A lone methionine sits among leucines on a helical face of RadC, a DNA repair protein from the Chryseobacterium group. This face and its neighbouring polar loops form the site for a 70-residue minibinder. Every structure and outcome here is predicted, and none comes from a binding measurement.

Target: MKYNIVNEIKLIYTRKGNTEKKVLNSQDATDIFREHFDADQIDYRESFYSMYMNQANKVLGIQKISESGITSSLVDIRIIMQGALLCNAVSFIIAHNHPSGNLTPSREDIGITQKIKEAGQLLNIKLLDHCIITSIDSFSFSDEGIL

Starting binder: DDDDISDDDLDPEEQIELQFRRFMKVFRKLKKLAKKGNKMAKILLKVFRKTAKQKDKLAGAEFYEEMQKQ

Co-folded model of the target and the binder:
């Protein structure tokens, strides 16, 4: 009885429609995230997402973490990790867009990535990548060796 | 080892037991680190407890109550 919650949470986050997606590389992750950014807002408003995976790299769910006005978003690490725990993730990927079109991580992007990575390590939930997304291109922390 | 086994290789009851063991292992680690003054561990311990309580409400489980016994 006390273990049922795991299965029900998993069903809630992953069972929408007939397709289970896998993430094997940064392009797979970027393609999934792009489906969730509002095409009308990607050049105007910053949004931050987290995507959670199981041991088989199947996507358990994707969660919008924050949305800002024009300039920046507030990222609450507690919300990211709560989502990971609720869906029993073993790994996760984070993403946000740069409305300016600039793919270069800001100092704040690098700092928050390191803190999120630390939080994941303490929970034994691995941060696999941070994707920065623009309307036409993307940047992967992992591919560029800075994760 | 428990960390080497894929969830897809287990029947549902075995999956629940493995997930519970992983969850409790993390809880004990967070308690130890928080007691030693680790600030991130203190924050995450609060998140962990809140999440366990939410899981109990969603499924009628006693996950949070089991944590309180340790």
């Amino acid at each position: 009885m006390k273990y049922n919650i795991v299965n029900e949470i998993k069903l809630i986050y992953t069972r929408k429609g007939n397709t289970e997606k896998k993430v094997l590389n940064s392009q797979d992750a970027t393609d999934i995230f792009r489906e969730h950014f509002d095409a009308d807002q990607i050049d105007y408003r910053e949004s931050f997402y987290s995507m959670y995976m199981n041991q088989a790299n199947k996507v358990l769910g994707i969660q919008k973490i924050s949305e800002s006005g024009i300039t920046s978003s507030l990222v609450d690490i507690r919300i990211i990790m709560q989502g990971a725990l609720l869906c029993n993730a073993v790994s996760f990927i984070i993403a946000h867009n740069h409305p300016s079109g600039n793919l270069t991580p800001s100092r704040e992007d690098i700092g928050i990535t390191q803190k999120i990575k630390e939080a994941g390590q303490l929970l034994n939930i691995k941060l696999l990548d941070h994707c920065i997304i623009t309307s036409i291109d993307s940047f992967s922390f992992s591919d560029e060796g800075i994760l | 080892d428990d960390d080497d086994i894929s969830d897809d290789d287990l029947d549902p009851e075995e999956q629940i037991e493995l997930q519970f063991r992983r969850f409790m292992k993390v809880f004990r680690k967070l308690k130890k680190l928080a007691k030693k003054g680790n600030k991130m561990a203190k924050i995450l311990l609060k998140v962990f407890r809140k999440t366990a309580k939410q899981k109990d409400k969603l499924a009628g489980a006693e996950f949070y109550e089991e944590m309180q016994k340790q």

Each trial mutates the template, meaning the best design so far. Residues belong to the binder unless marked as the target's.

## Trial 1

Problem: In the model, do S6Y and Q54I tighten or loosen the complex?

Solution: They tighten the modelled complex. In helix 2, Q54 trades a hydrogen bond to target Q82 for nonpolar contact with target L86. Loop residue 6, formerly just brushing target Q55 and A56, now rests against that glutamine. Either mutation could be responsible, and both enter the template.

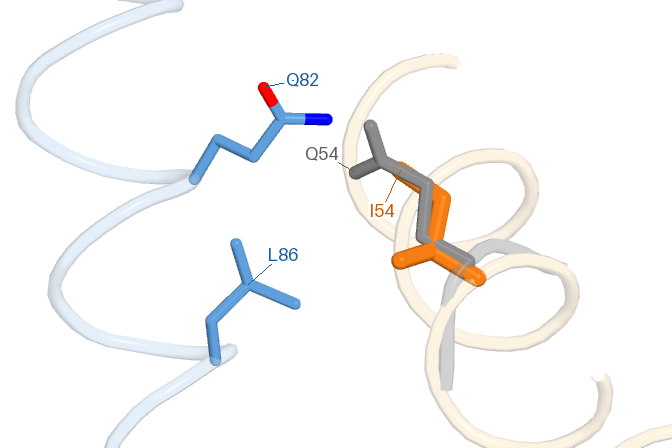
Q54I beside target Q82 and L86, with the old side chain gray, the new one orange and target residues blue. Each close-up shows one of several predicted models, with close polar atoms joined by dashes; some don't hold up in repeat predictions, and the text doesn't count them.

## Trial 2

Problem: What is the verdict on I5Y, K29M and L44G?

Solution: Strongly detrimental, the model predicts, with no reliable placement of the binder. Glycine removes the helix 2 side chain lying against target M81, A119, L122 and L123. In helix 1, methionine cannot reproduce K29's hydrogen bonds to target N124 and the backbone of target Q121 and L122. Both losses are plausible causes, while loop residue I5 only grazes target Q55.

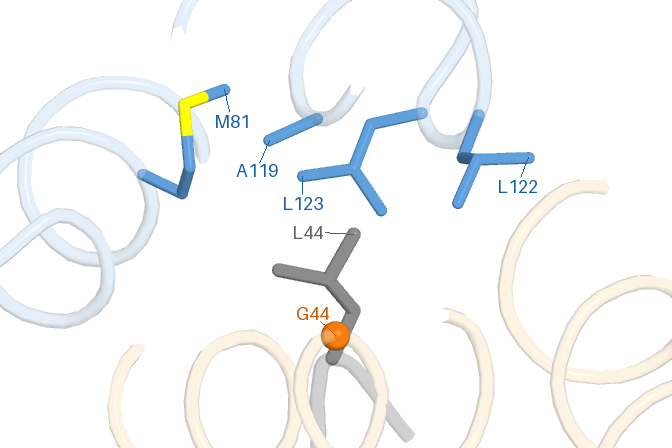
L44G overlaid on the template's pose, with target M81, A119, L122 and L123.

## Trial 3

Problem: Should we expect Y6E, Q19L and R22M to boost binding?

Solution: No, expect a steep decline, with no dependable pose. In helix 1, leucine cannot make Q19's hydrogen bonds to target Y13 and N88. The variant also gives up the tyrosine beside target Q55 and the arginine skimming target Q55 and V90, so the blame cannot be assigned.

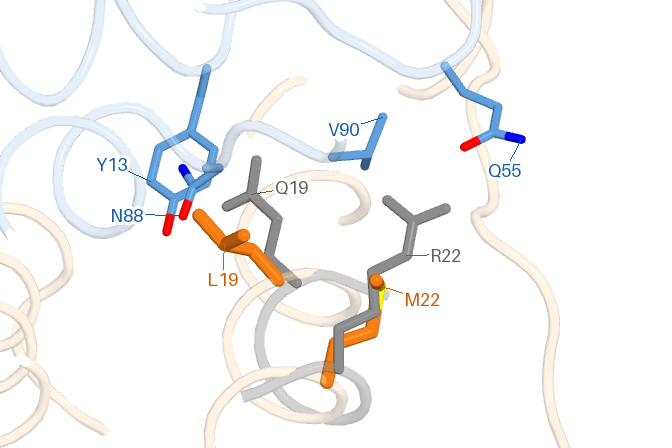
Q19L and R22M overlaid on the template's pose, with target Y13, Q55, N88 and V90.

## Trial 4

Problem: Were the binder to carry K25Q, K50Y and K57Y, how would it fare?

Solution: Likely worse than the template. Position 25 in helix 1 loses a faint contact with target N124. In helix 2, Y50 meets target Q82 more fully than lysine does, Y57 newly grazes target Y3, and I54 reaches target I9. These added contacts do not explain the decline, though removing three positive charges might matter.

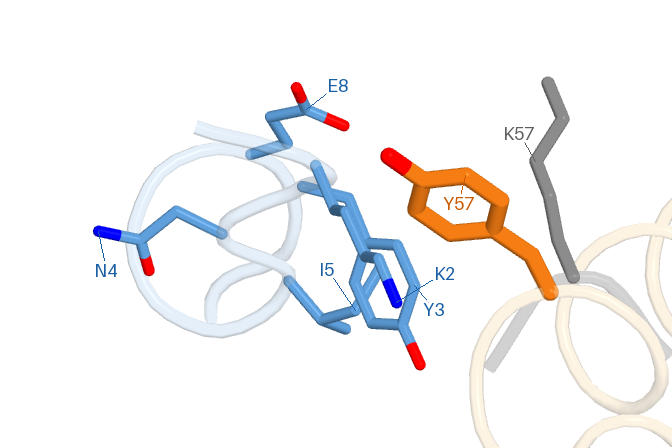
K57Y with target K2, Y3, N4, I5 and E8.

## Trial 5

Problem: How does the Y6N, Q19H variant bind compared with the template?

Solution: It is predicted to bind about equally, so the template stays. H19 keeps the hydrogen bond to target N88 but loses target Y13. N6 only brushes target Q55 and A56, while F23 in helix 1 settles against target L85. The gains and losses may cancel.

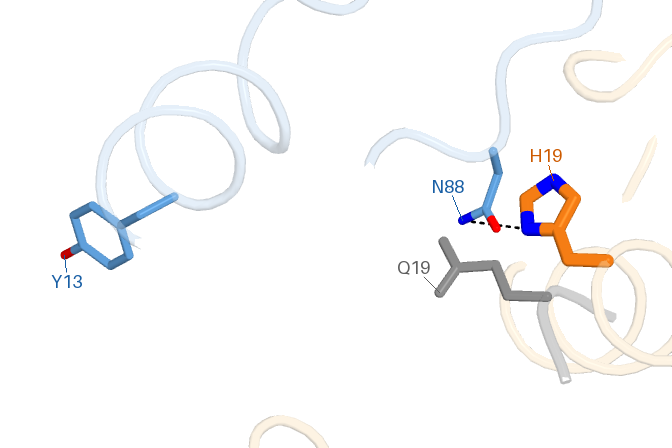
Q19H with target Y13 and N88.

## Trial 6

Problem: The claim is that L30F with K55T makes a better binder. Agree or disagree?

Solution: Disagree; predicted binding is far worse, and the pose is uncertain. K55 in helix 2 lies along target L86 and hydrogen bonds to target N88 and the backbone of target L85. Threonine is probably too short for this. Phenylalanine may also crowd the spot where L30, in helix 1, meets target L123.

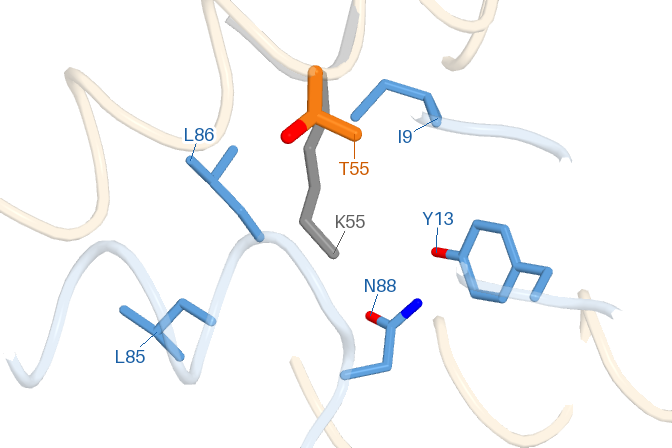
K55T overlaid on the template's pose, with target I9, Y13, L85, L86 and N88.

## Trial 7

Problem: Do Q19F and R22W tighten or loosen the modelled complex?

Solution: They loosen it in the model. F19 touches target N88 but forfeits glutamine's hydrogen bonds. W22 replaces arginine's glancing contacts with packing against target L85 and I125. The binder shifts, however, and K29 loses its hydrogen bonds to target Q121 and N124. The added bulk seems to cost more than it returns.

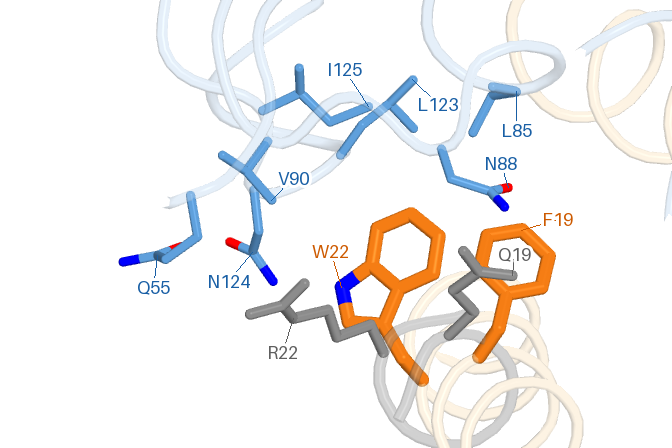
Q19F and R22W with target Q55, L85, N88, V90, L123, N124 and I125.

## Trial 8

Problem: What is the verdict on I43M and I54E?

Solution: Neutral by prediction, so neither is kept. Although the binder moves, these helix 2 positions retain their respective partners, target R78 and L86. Glutamate's carbon stem may stand in for isoleucine against the leucine.

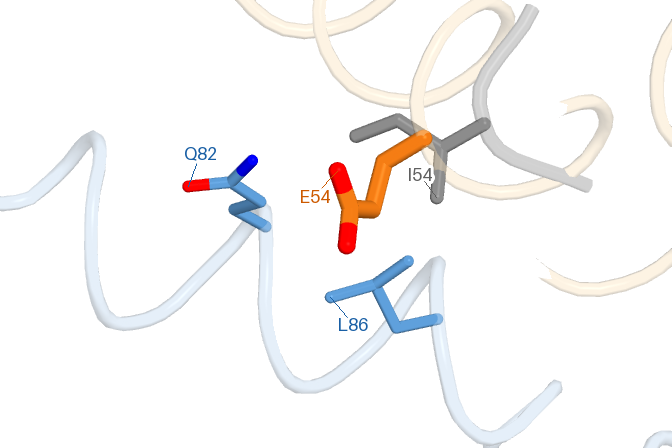
I54E with target Q82 and L86.

## Trial 9

Problem: Should we expect a boost from Y6I and F23M?

Solution: No, expect little change, and the template stays. The pose shifts, I6 makes only slight contact with target Q55, and M23 loses phenylalanine's light touch on target L85. Neither aromatic ring appears essential in this template.

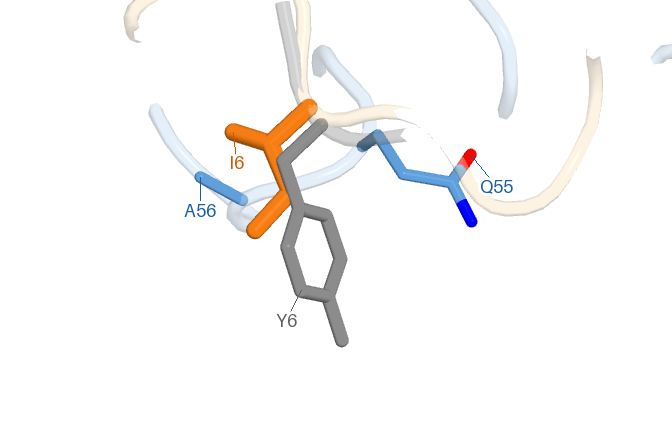
Y6I with target Q55 and A56.

## Trial 10

Problem: How would a binder carrying Q19F and V26W fare?

Solution: Likely far worse than the template, with no trustworthy pose. Phenylalanine again removes the hydrogen-bonding group at position 19. V26 in helix 1 sits against target L123 and N124, where the much larger tryptophan may not fit, although its effect is not isolated.

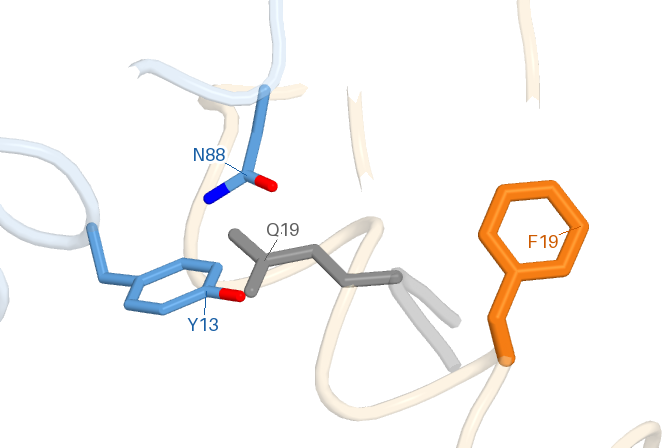
Q19F overlaid on the template's pose, with target Y13 and N88.

## Trial 11

Problem: How does the L44M, L58V variant compare with the template?

Solution: Its computed binding is about the same, and it is not adopted. M44 still meets target M81, A119 and L123, losing only target L122, which suggests that another long nonpolar side chain can serve here. Farther along helix 2, the shorter V58 loses contact with target I5 at no evident cost.

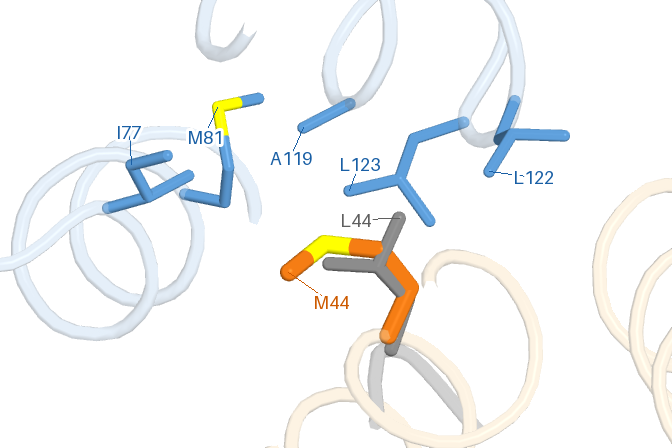
L44M with target I77, M81, A119, L122 and L123.

## Trial 12

Problem: The claim is that Y6N, Q19H and F48M make a better binder. Agree or disagree?

Solution: Agree, it is predicted to bind better, and all three enter the template. In helix 2, F48 touches only target L85 in the outgoing template, whereas M48 spans target L85 and L123. N6, H19 and F23 behave as in trial 5. L30 moves from target L123 to L122, and K29 loses its bond to target Q121 and its packing against target L122.

Since Y6N and Q19H together are neutral in trial 5, the comparison points to F48M, at least in this background. Flexible methionine may fit between the leucines better than a rigid ring does.

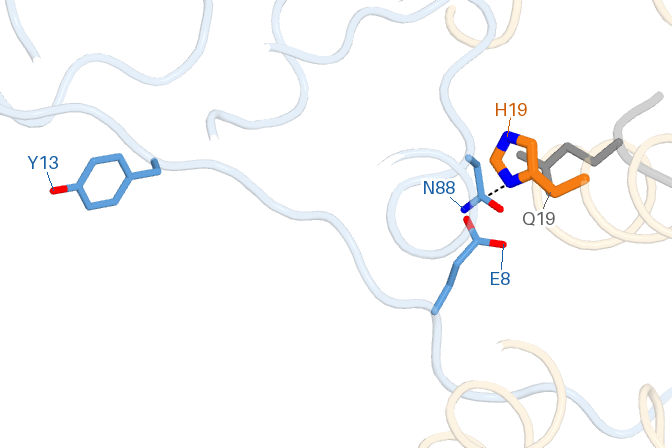
Q19H with target E8, Y13 and N88.

## Trial 13

Problem: In the model, do K29T, L30F and I54V tighten or loosen the complex?

Solution: They loosen the modelled complex greatly, leaving its arrangement unresolved. Threonine probably cannot reach the backbone of target L122 as K29 does, and valine offers target L86 less surface than I54. L30F enlarges a side chain beside target L122. It also features in trial 6's sharp decline, but neither trial tests it alone.

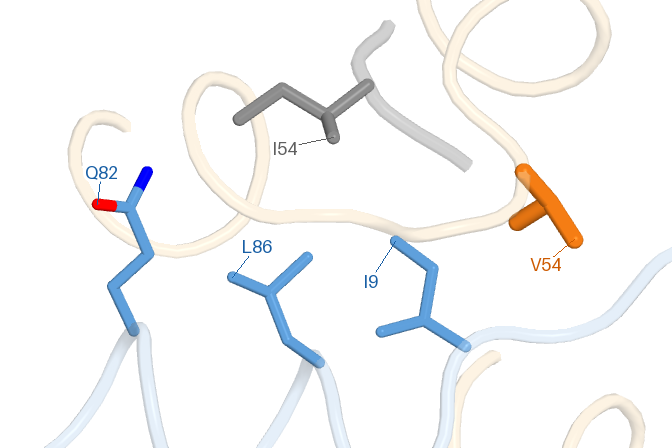
I54V overlaid on the template's pose, with target I9, Q82 and L86.

## Trial 14

Problem: What is the verdict on E17T, L44Q and F63N?

Solution: Severely detrimental in the prediction, with no credible placement. Glutamine brings a polar amide to L44's nonpolar seat among target M81, A119, L122 and L123, a likely mismatch. E17 in helix 1 and F63 in helix 3 have no lasting target contacts, though replacing them could disturb the binder's fold.

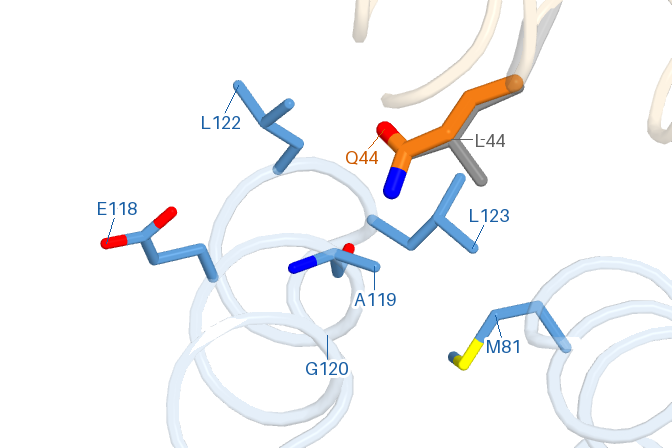
L44Q overlaid on the template's pose, with target M81, E118, A119, G120, L122 and L123.

## Trial 15

Problem: Should we expect D3E and T51I to boost binding?

Solution: No, expect about the same, so the template stands. In the loop, E3 preserves D3's backbone hydrogen bond to target Q55 and its bond to target N124. In helix 2, I51 keeps threonine's contacts with target L85 and L86 and adds target Q82, without apparent benefit.

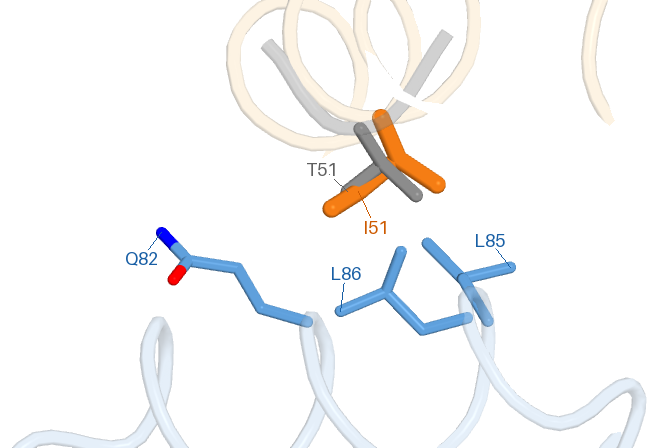
T51I with target Q82, L85 and L86.

## Trial 16

Problem: Were the binder to carry D3E and F20R, how would it fare?

Solution: Likely on par with the template, which is retained. E3 keeps the backbone bond to target Q55 but here loses the bond to target N124, suggesting that the latter is dispensable. Position 20 in helix 1 makes no consistent target contact with either side chain.

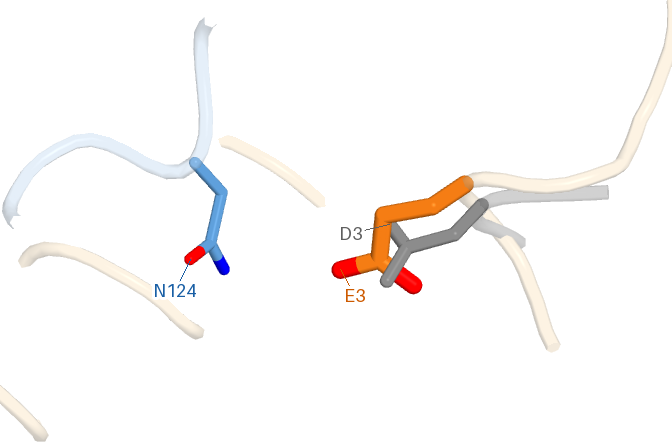
D3E with target N124.

## Trial 17

Problem: How does the A41S, M48G variant bind compared with the template?

Solution: Far more weakly, according to a prediction that settles on no clear pose. Glycine removes the bridge between target L85 and L123 and may destabilize helix 2. A41, in the same helix, only skims target L122, making serine the less obvious suspect.

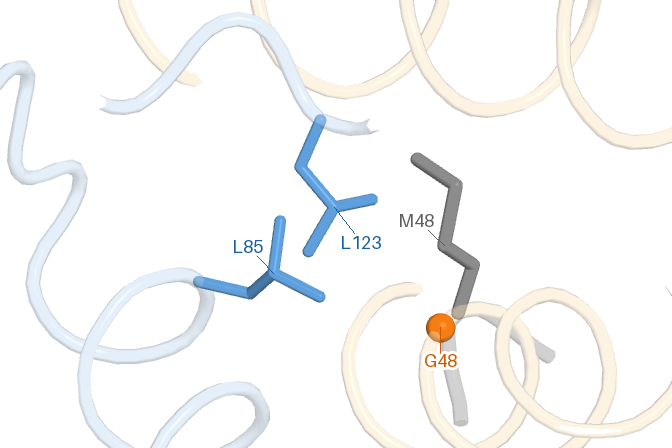
M48G overlaid on the template's pose, with target L85 and L123.

## Trial 18

Problem: The claim is that L44V with M48P makes a better binder. Agree or disagree?

Solution: Disagree; modelled binding is far worse, and the binder cannot be placed reliably. Valine may fall short of L44's partners, target M81, A119, L122 and L123. Proline lacks methionine's reach toward target L85 and L123 and tends to break helices.

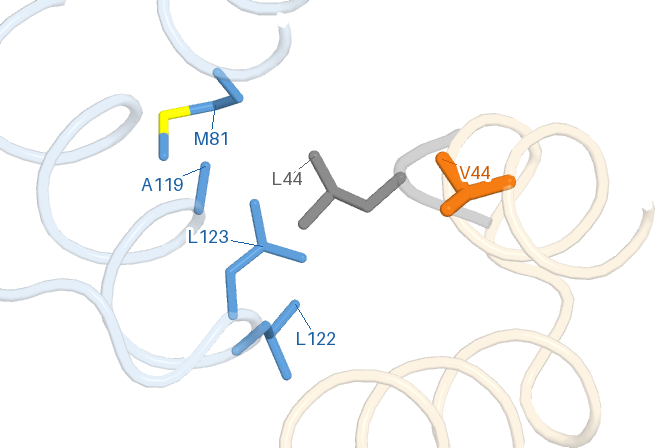
L44V overlaid on the template's pose, with target M81, A119, L122 and L123.

## What the target wants

The best design is that of trial 12. It carries S6N, Q19H, F48M and Q54I relative to the start and is predicted to bind far better, with a confidently modelled interface.

Final binder: DDDDINDDDLDPEEQIELHFRRFMKVFRKLKKLAKKGNKMAKILLKVMRKTAKIKDKLAGAEFYEEMQKQ

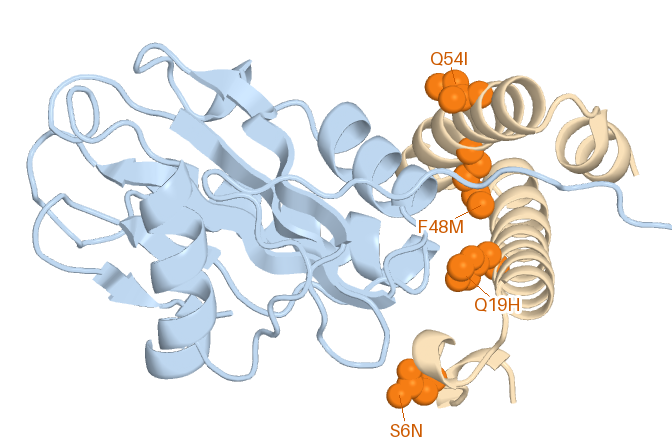
The final complex, with the target pale blue, the binder pale orange and side chains that differ from the start as orange spheres.

The predictions favor a nonpolar stripe along helix 2. At its centre, leucine or methionine at 44 and methionine at 48 cover the patch around target M81, L85, A119 and L123. M40, I43, V47, T51 and I54 extend the stripe, with some latitude at 43, 51 and 54, while V26 and L30 flank it from helix 1.

Around the rim, the favored designs keep hydrogen-bonding side chains: glutamine or histidine at 19 for target N88, and long lysines at 29 and 55 for the target backbone. D8 forms a salt bridge with target K58, while loop positions 3 and 6 tolerate some variation.

The predictions disfavor variants with short or polar residues at 44, glycine or proline at 48, nonpolar residues at 19, large rings at 22, 26 or 30, or replacements for K29 and K55. These warnings all come from combined mutations, so each is an inference about its position.